# Substitutions in a minibinder against a bacteriophage protein

The target was a bacteriophage protein, or possibly one domain of it.

Target sequence: MQTETFSEYRSCAIRTVVTTEEDGRYTAAAIVADRDGETRTLGVEGNFAESDEARDRAMELAIAWIQQRSIVSERCVRHA

Starting binder, 80 residues: NLSIDELIEILQELIEFLRNHARHSREAEDYIELSQEYIAEARGAGLSEAERRQLAIQLRAAIAVLRDFIEEELEAQQQQ

Co-folded model of the target and the binder:
């Protein structure tokens, strides 16, 4: 079973996906889209006892990725 | 769970460390400037509990990014 959330950070869209595994633990991923529409899928390592923990970890990973792109430029990186 | 004030303190310590050990890099200067912007955002007045939770995630992301950058800088110095 998967649960998704949608958020925005610094003009980049973030979708978190939390998956309930057969053992009742949770895994997570974040899909980040910048303002130019480029997407990146970021997988969270490991698994978690709580779905909220998995979601927050995916959000943290997405925000870190966006922050690093801000260092490279004042905008999300784009491709041609 | 660390409070916003505790997260800010950690980030400020990392900024100070970076200034003392990596001052000649434009990238380091950009990380410092961006981290100070994150601190200013987190010190905003009138924050709801939901806003504080999101800002804590943002600060944790910034701490992780800066730690990774410092580690890479120190490794690069050791290769000389």
């Amino acid at each position: 079973m998967q649960t998704e959330t949608f958020s925005e950070y610094r003009s980049c869209a973030i979708r978190t996906v939390v998956t309930t595994e057969e053992d009742g633990r949770y895994t997570a991923a974040a899909i980040v889209a910048d303002r130019d529409g480029e997407t990146r899928t970021l997988g969270v390592e490991g698994n978690f006892a709580e779905s909220d923990e998995a979601r927050d970890r995916a959000m943290e990973l997405a925000i870190a990725w966006i922050q690093q792109r801000s260092i490279v430029s004042e905008r999300c990186v784009r491709h041609a | 769970n660390l409070s916003i004030d505790e997260l800010i303190e950690i980030l400020q310590e990392l900024i100070e460390f970076l200034r003392n050990h990596a001052r000649h890099s434009r990238e380091a200067e950009d990380y410092i400037e961006l981290s100070q912007e994150y601190i200013a955002e987190a010190r905003g007045a009138g924050l709801s509990e939901a806003e504080r939770r999101q800002l804590a995630i943002q600060l944790r992301a910034a701490i992780a990014v800066l730690r990774d950058f410092i580690e890479e800088e120190l490794e690069a110095q050791q290769q000389q």

The site lay mainly along a helical stretch of the target. It ran from the charged R55, D56, R57 and E60, past the nonpolar M59, L61, I63 and A64, to Q67, Q68, I71 and V72, with strand residue Y9 and loop residue R10 nearby. The binder faced it with its second and third helices.

All structures and binding outcomes described here were computed rather than measured. Each mutant was made from, and compared with, the current lead, meaning the best design up to that point.

## Q58E

With Q58E in helix 3, the binder was predicted to bind about as before. Glutamine had packed against target Y9 and I63, whereas glutamate kept only Y9. Neither the added charge nor the lost contact appeared to matter much, and the starting design remained the current lead.

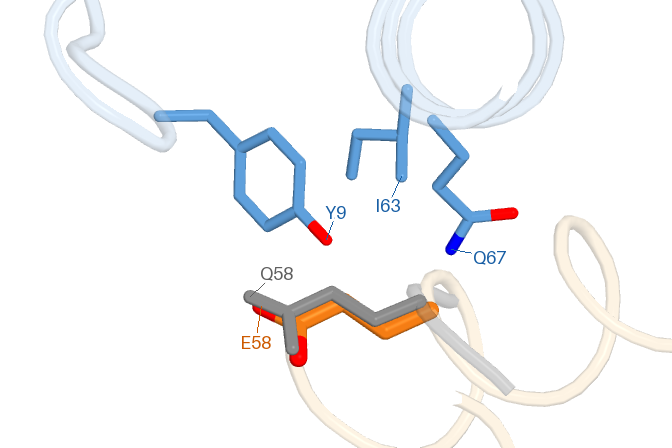
Q58E is shown with the old side chain in gray, the new one in orange, and target Y9, I63 and Q67 in blue. Throughout, dashed lines are the polar contacts of just the one model drawn; only those that persist from model to model count as bonds in the text.

## V65M

For predicted binding, V65M in helix 3 was strongly detrimental. Valine had rested against target A64 and Q68, but the mutant could not be placed reliably on the target. The longer methionine probably did not fit the space between the helices, and valine was retained.

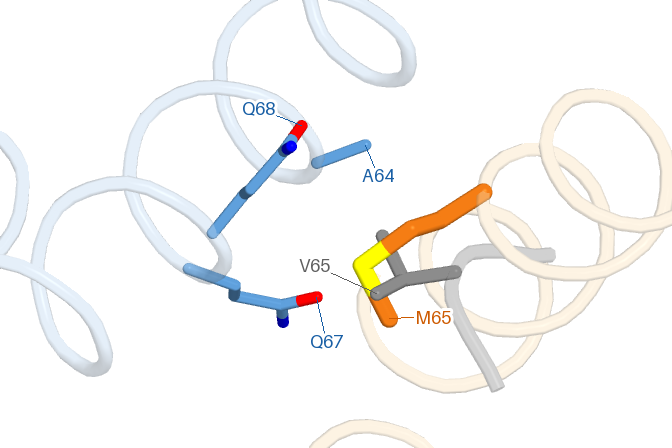
V65M is shown with target A64, Q67 and Q68.

## Y31Q

The computed binding outlook for Y31Q in helix 2 was negative. Both side chains touched target I71, so the contacts alone did not explain the decline. An aromatic ring may cover a nonpolar isoleucine better than a polar amide can. Tyrosine stayed.

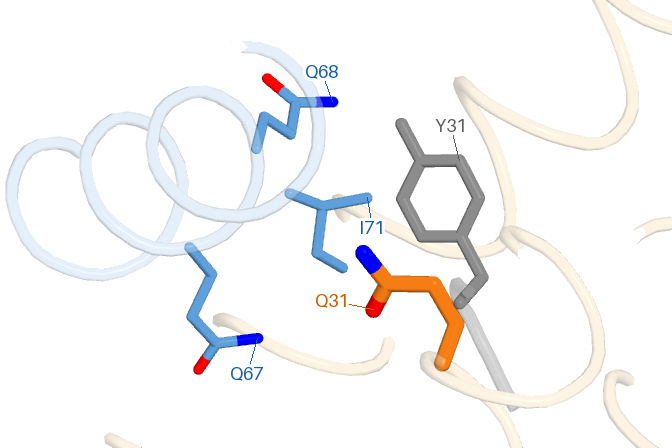
Y31Q is shown with target Q67, Q68 and I71.

## A62V

A62V in helix 3 was predicted to weaken binding and was not kept. Alanine had made a backbone hydrogen bond to target Q67, whereas the mutant had no dependable binding pose. Such a bond requires a close approach, which a larger side chain may have hindered.

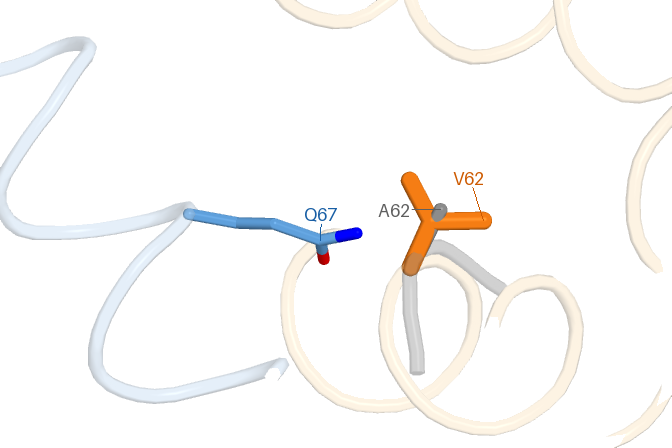
A62V is shown beside target Q67.

## V65S

In mutant V65S, predicted binding was greatly diminished. With serine replacing the valine that had met target A64 and Q68, the binder's placement became uncertain. Since both a longer residue and a smaller, polar one had fared badly, the site seemed to need a closely fitting nonpolar group. Valine again stayed.

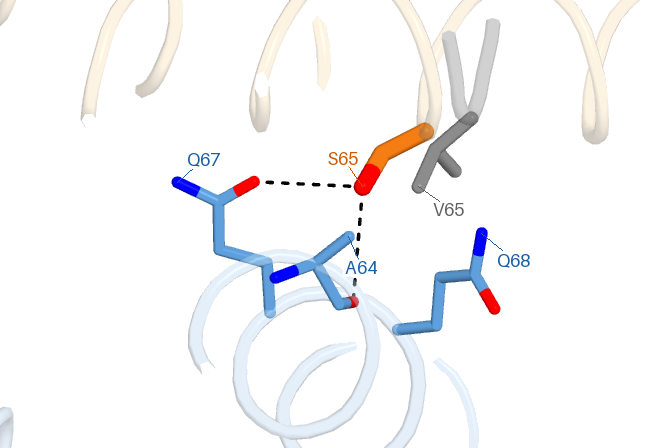
V65S is shown with target A64, Q67 and Q68.

## L34Y

Carrying L34Y in helix 2, the binder was expected to bind less readily. Leucine had packed against target I71. Tyrosine reached both I71 and Q68, but the binder sat differently, suggesting that in this design the ring was accommodated at the expense of the overall fit. The current lead was unchanged.

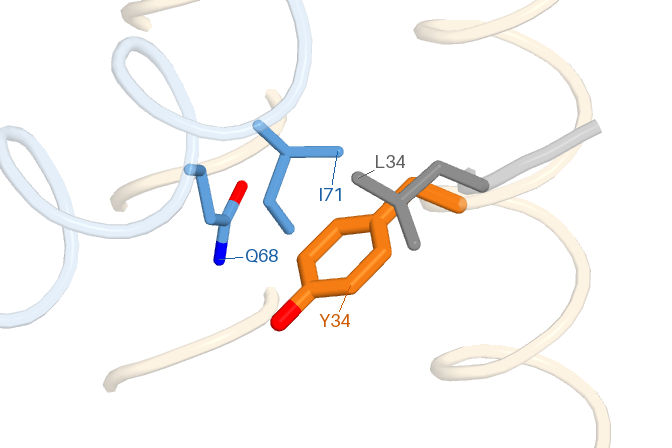
L34Y is shown with target Q68 and I71, with the old binder laid onto the new pose.

## A61Y

A61Y in helix 3 was highly detrimental to modelled binding and was discarded. Alanine had nestled against target I63 and A64 in the middle of the site, and no reliable arrangement emerged with tyrosine. This nonpolar patch probably had room for a methyl group but not for a ring.

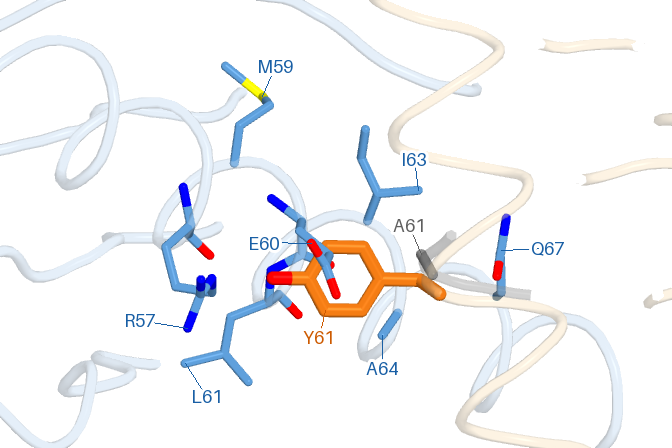
The A61Y mutant is laid onto the earlier design's pose, with target R57, M59, E60, L61, I63, A64 and Q67.

## Y38W

For Y38W in helix 2, the predicted binding outlook was unfavorable. Tyrosine had leaned against target Q67, but the tryptophan mutant lacked a well-defined position on the target. Its larger double ring may have crowded the glutamine, and the substitution was dropped.

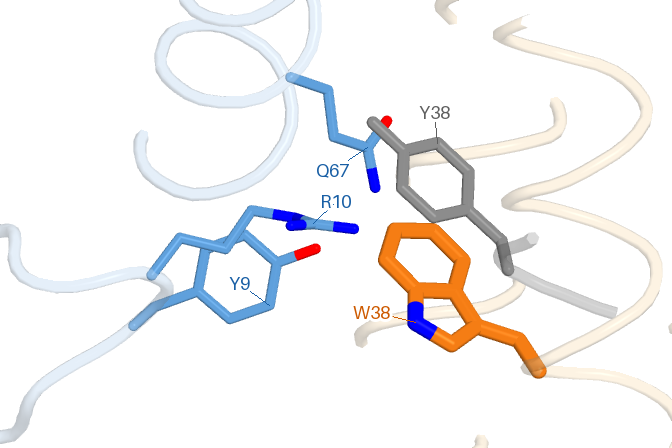
Y38W is shown with target Y9, R10 and Q67.

## I57F

I57F in helix 3 was predicted to leave binding essentially unchanged. Isoleucine had lain across target D56, M59 and E60, while phenylalanine met target R57 and E60 in a different pose. One set of contacts apparently compensated for the other, and isoleucine was retained.

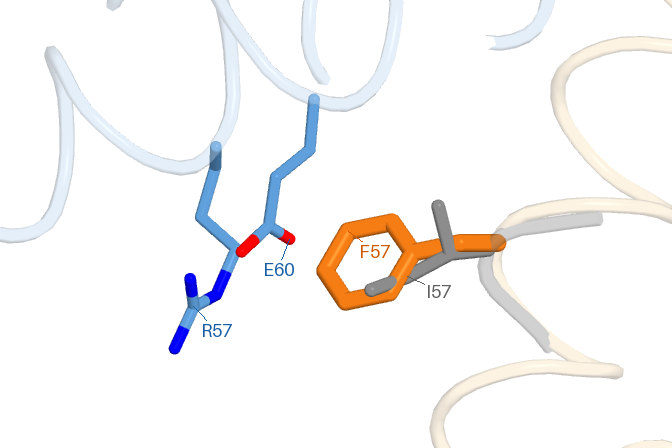
I57F is shown with target R57 and E60, with the old binder laid onto the new pose.

## L34F

Mutant L34F had diminished predicted binding and was set aside. Like tyrosine, phenylalanine added target Q68 to the existing I71 contact and altered the pose. Because phenylalanine lacks the hydroxyl, the shared difficulty was probably the fit of the ring in these surroundings.

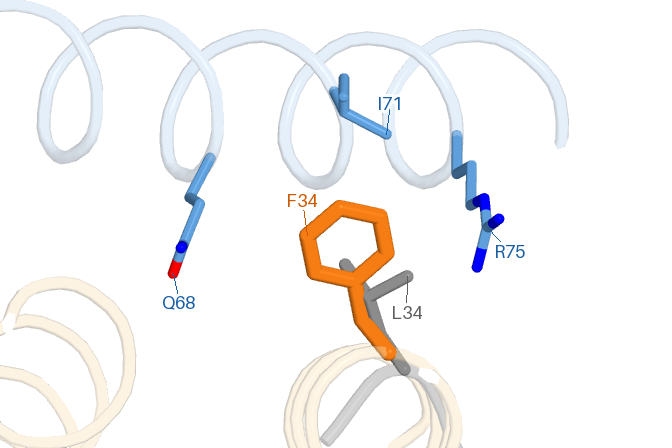
L34F is shown with target Q68, I71 and R75, with the old binder laid onto the new pose.

## A64R

With A64R in helix 3, the binder was predicted to bind more readily. The binder's alanine had made no persistent contact with the target. Arginine formed a salt bridge with target E60 and packed against target L61, plausibly helping because it combines a positive tip with a long hydrocarbon stem. This mutant became the current lead.

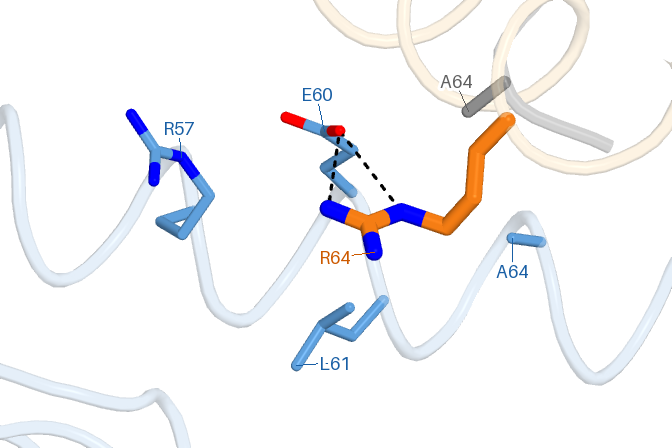
Binder substitution A64R is shown with target R57, E60, L61 and A64.

## V65I

Added to the A64R lead, V65I was severely detrimental to predicted binding. Isoleucine kept valine's contacts with target A64 and Q68 and gained Q67, but binder A61 lost its packing against target E60. One extra carbon may have been enough to disturb the seating of helix 3, and valine was kept.

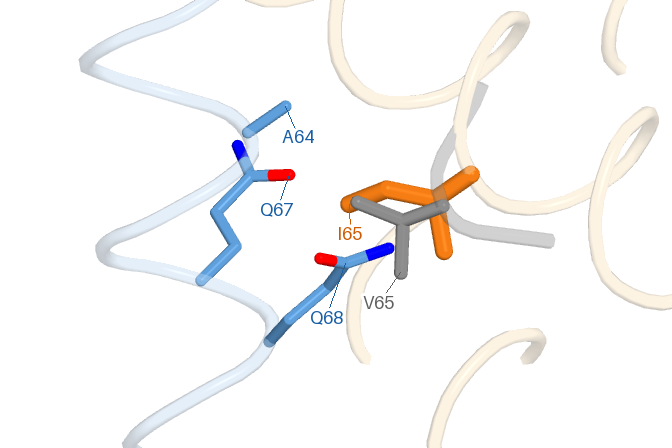
V65I is shown with target A64, Q67 and Q68.

## Y38I

The computed binding outlook for Y38I was strongly positive. In the current lead, tyrosine had hydrogen-bonded to target Y9 and Q67 and packed against the latter. Isoleucine only grazed Q67, and binder A61 lost contact with target E60, so the contacts did not explain the gain. Relief of crowding was one possibility, consistent with the decline seen for tryptophan. The mutant, carrying both A64R and Y38I, became the current lead.

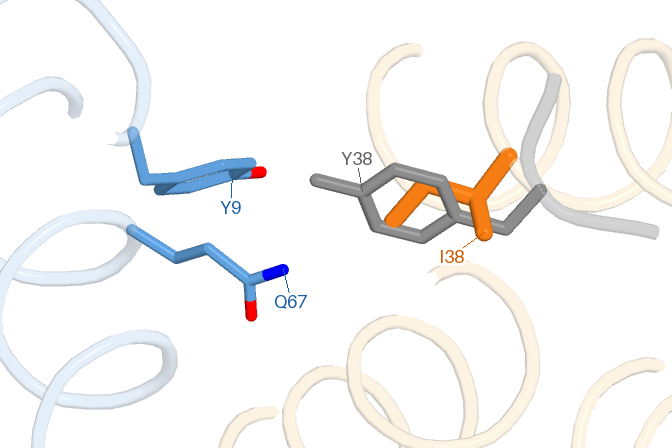
Y38I is shown with target Y9 and Q67.

## D30G

D30G in helix 2 was predicted to make little difference to binding. Aspartate had rested on target I71, which glycine scarcely reached. A carboxylate is a poor partner for a nonpolar side chain, so the contact had probably contributed little. The substitution was not carried forward.

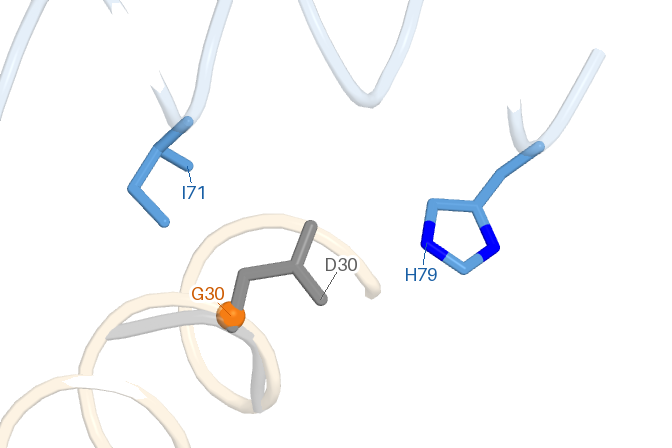
D30G is shown with target I71 and H79.

## L34W

In mutant L34W, predicted binding was roughly preserved. Leucine had touched target Q67 and I71, whereas tryptophan kept Q67 and hydrogen-bonded to target Y9. Binder A61 regained target E60, but binder Q58 lost target I63, and binder A62 lost its backbone bond to target Q67.

These changes apparently balanced. Y38I may have made room for a ring, although this remained uncertain because the other aromatic residues had been tried in a different background. Leucine stayed.

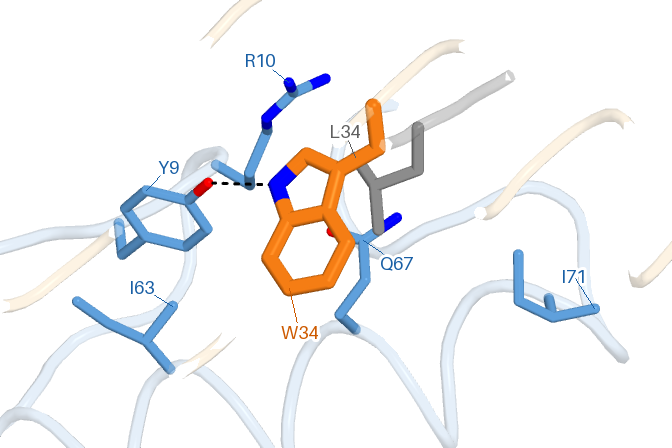
L34W is shown with target Y9, R10, I63, Q67 and I71.

## I57N

Bearing I57N, the binder was expected to bind much as before. Asparagine gave up isoleucine's contacts with target M59 and E60 but stayed against D56 and hydrogen-bonded to it. Binder R53 gained a salt bridge with target D52 and no longer lay near the like-charged target R55, while binder A61 regained target E60. Polar contacts seemed able to replace packing at this charged end of the site, and the current lead stood.

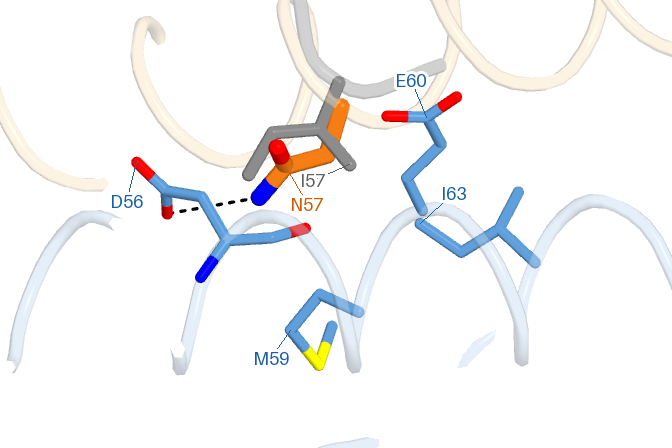
I57N is shown with target D56, M59, E60 and I63.

## A62K

For modelled binding, A62K was strongly detrimental. Lysine preserved the backbone hydrogen bond to target Q67 and also packed against that residue, while binder L34 lost its own Q67 contact. As with valine here, a larger side chain may have disrupted the close fit around the glutamine. Alanine was retained.

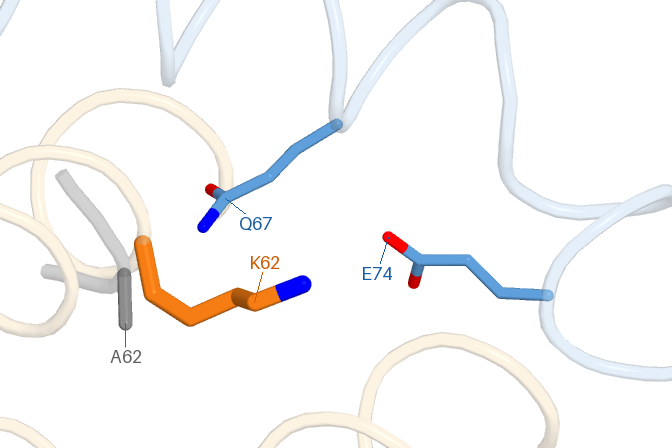
A62K is shown with target Q67 and E74.

## The resulting design

The best design combined A64R and Y38I. It was predicted to bind far better than the starting design, and its interface was modelled with confidence.

Final sequence: NLSIDELIEILQELIEFLRNHARHSREAEDYIELSQEIIAEARGAGLSEAERRQLAIQLRAAIRVLRDFIEEELEAQQQQ

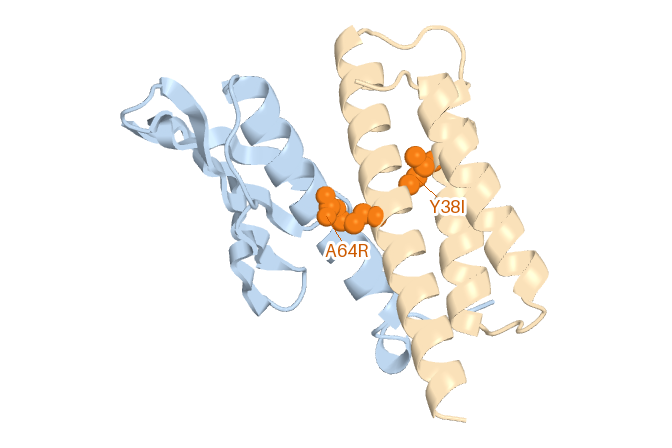
The whole final complex is shown with the target in pale blue, the binder in pale orange, and the Y38I and A64R side chains as orange spheres.

## What this target wants from a binder

The predictions favored a compact center on binder helix 3: A61 against target I63 and A64, A62 making a backbone hydrogen bond to target Q67, and V65 against target A64 and Q68. Beside this center, they favored arginine at binder position 64 to reach target E60 and L61. On helix 2, they favored Y31 and L34 over target I71, and isoleucine in place of a large aromatic residue at position 38. Binder positions 30, 57 and 58 tolerated the substitutions tried without clear gain.

The changes to avoid, according to the predictions, were enlarging binder A61 or A62, altering the size or polarity of V65, and exchanging Y31 for a polar amide. Aromatic residues at position 34 were neutral at best. Overall, the predictions appeared to favor a close, uncrowded fit along the target helix over simply adding contacts.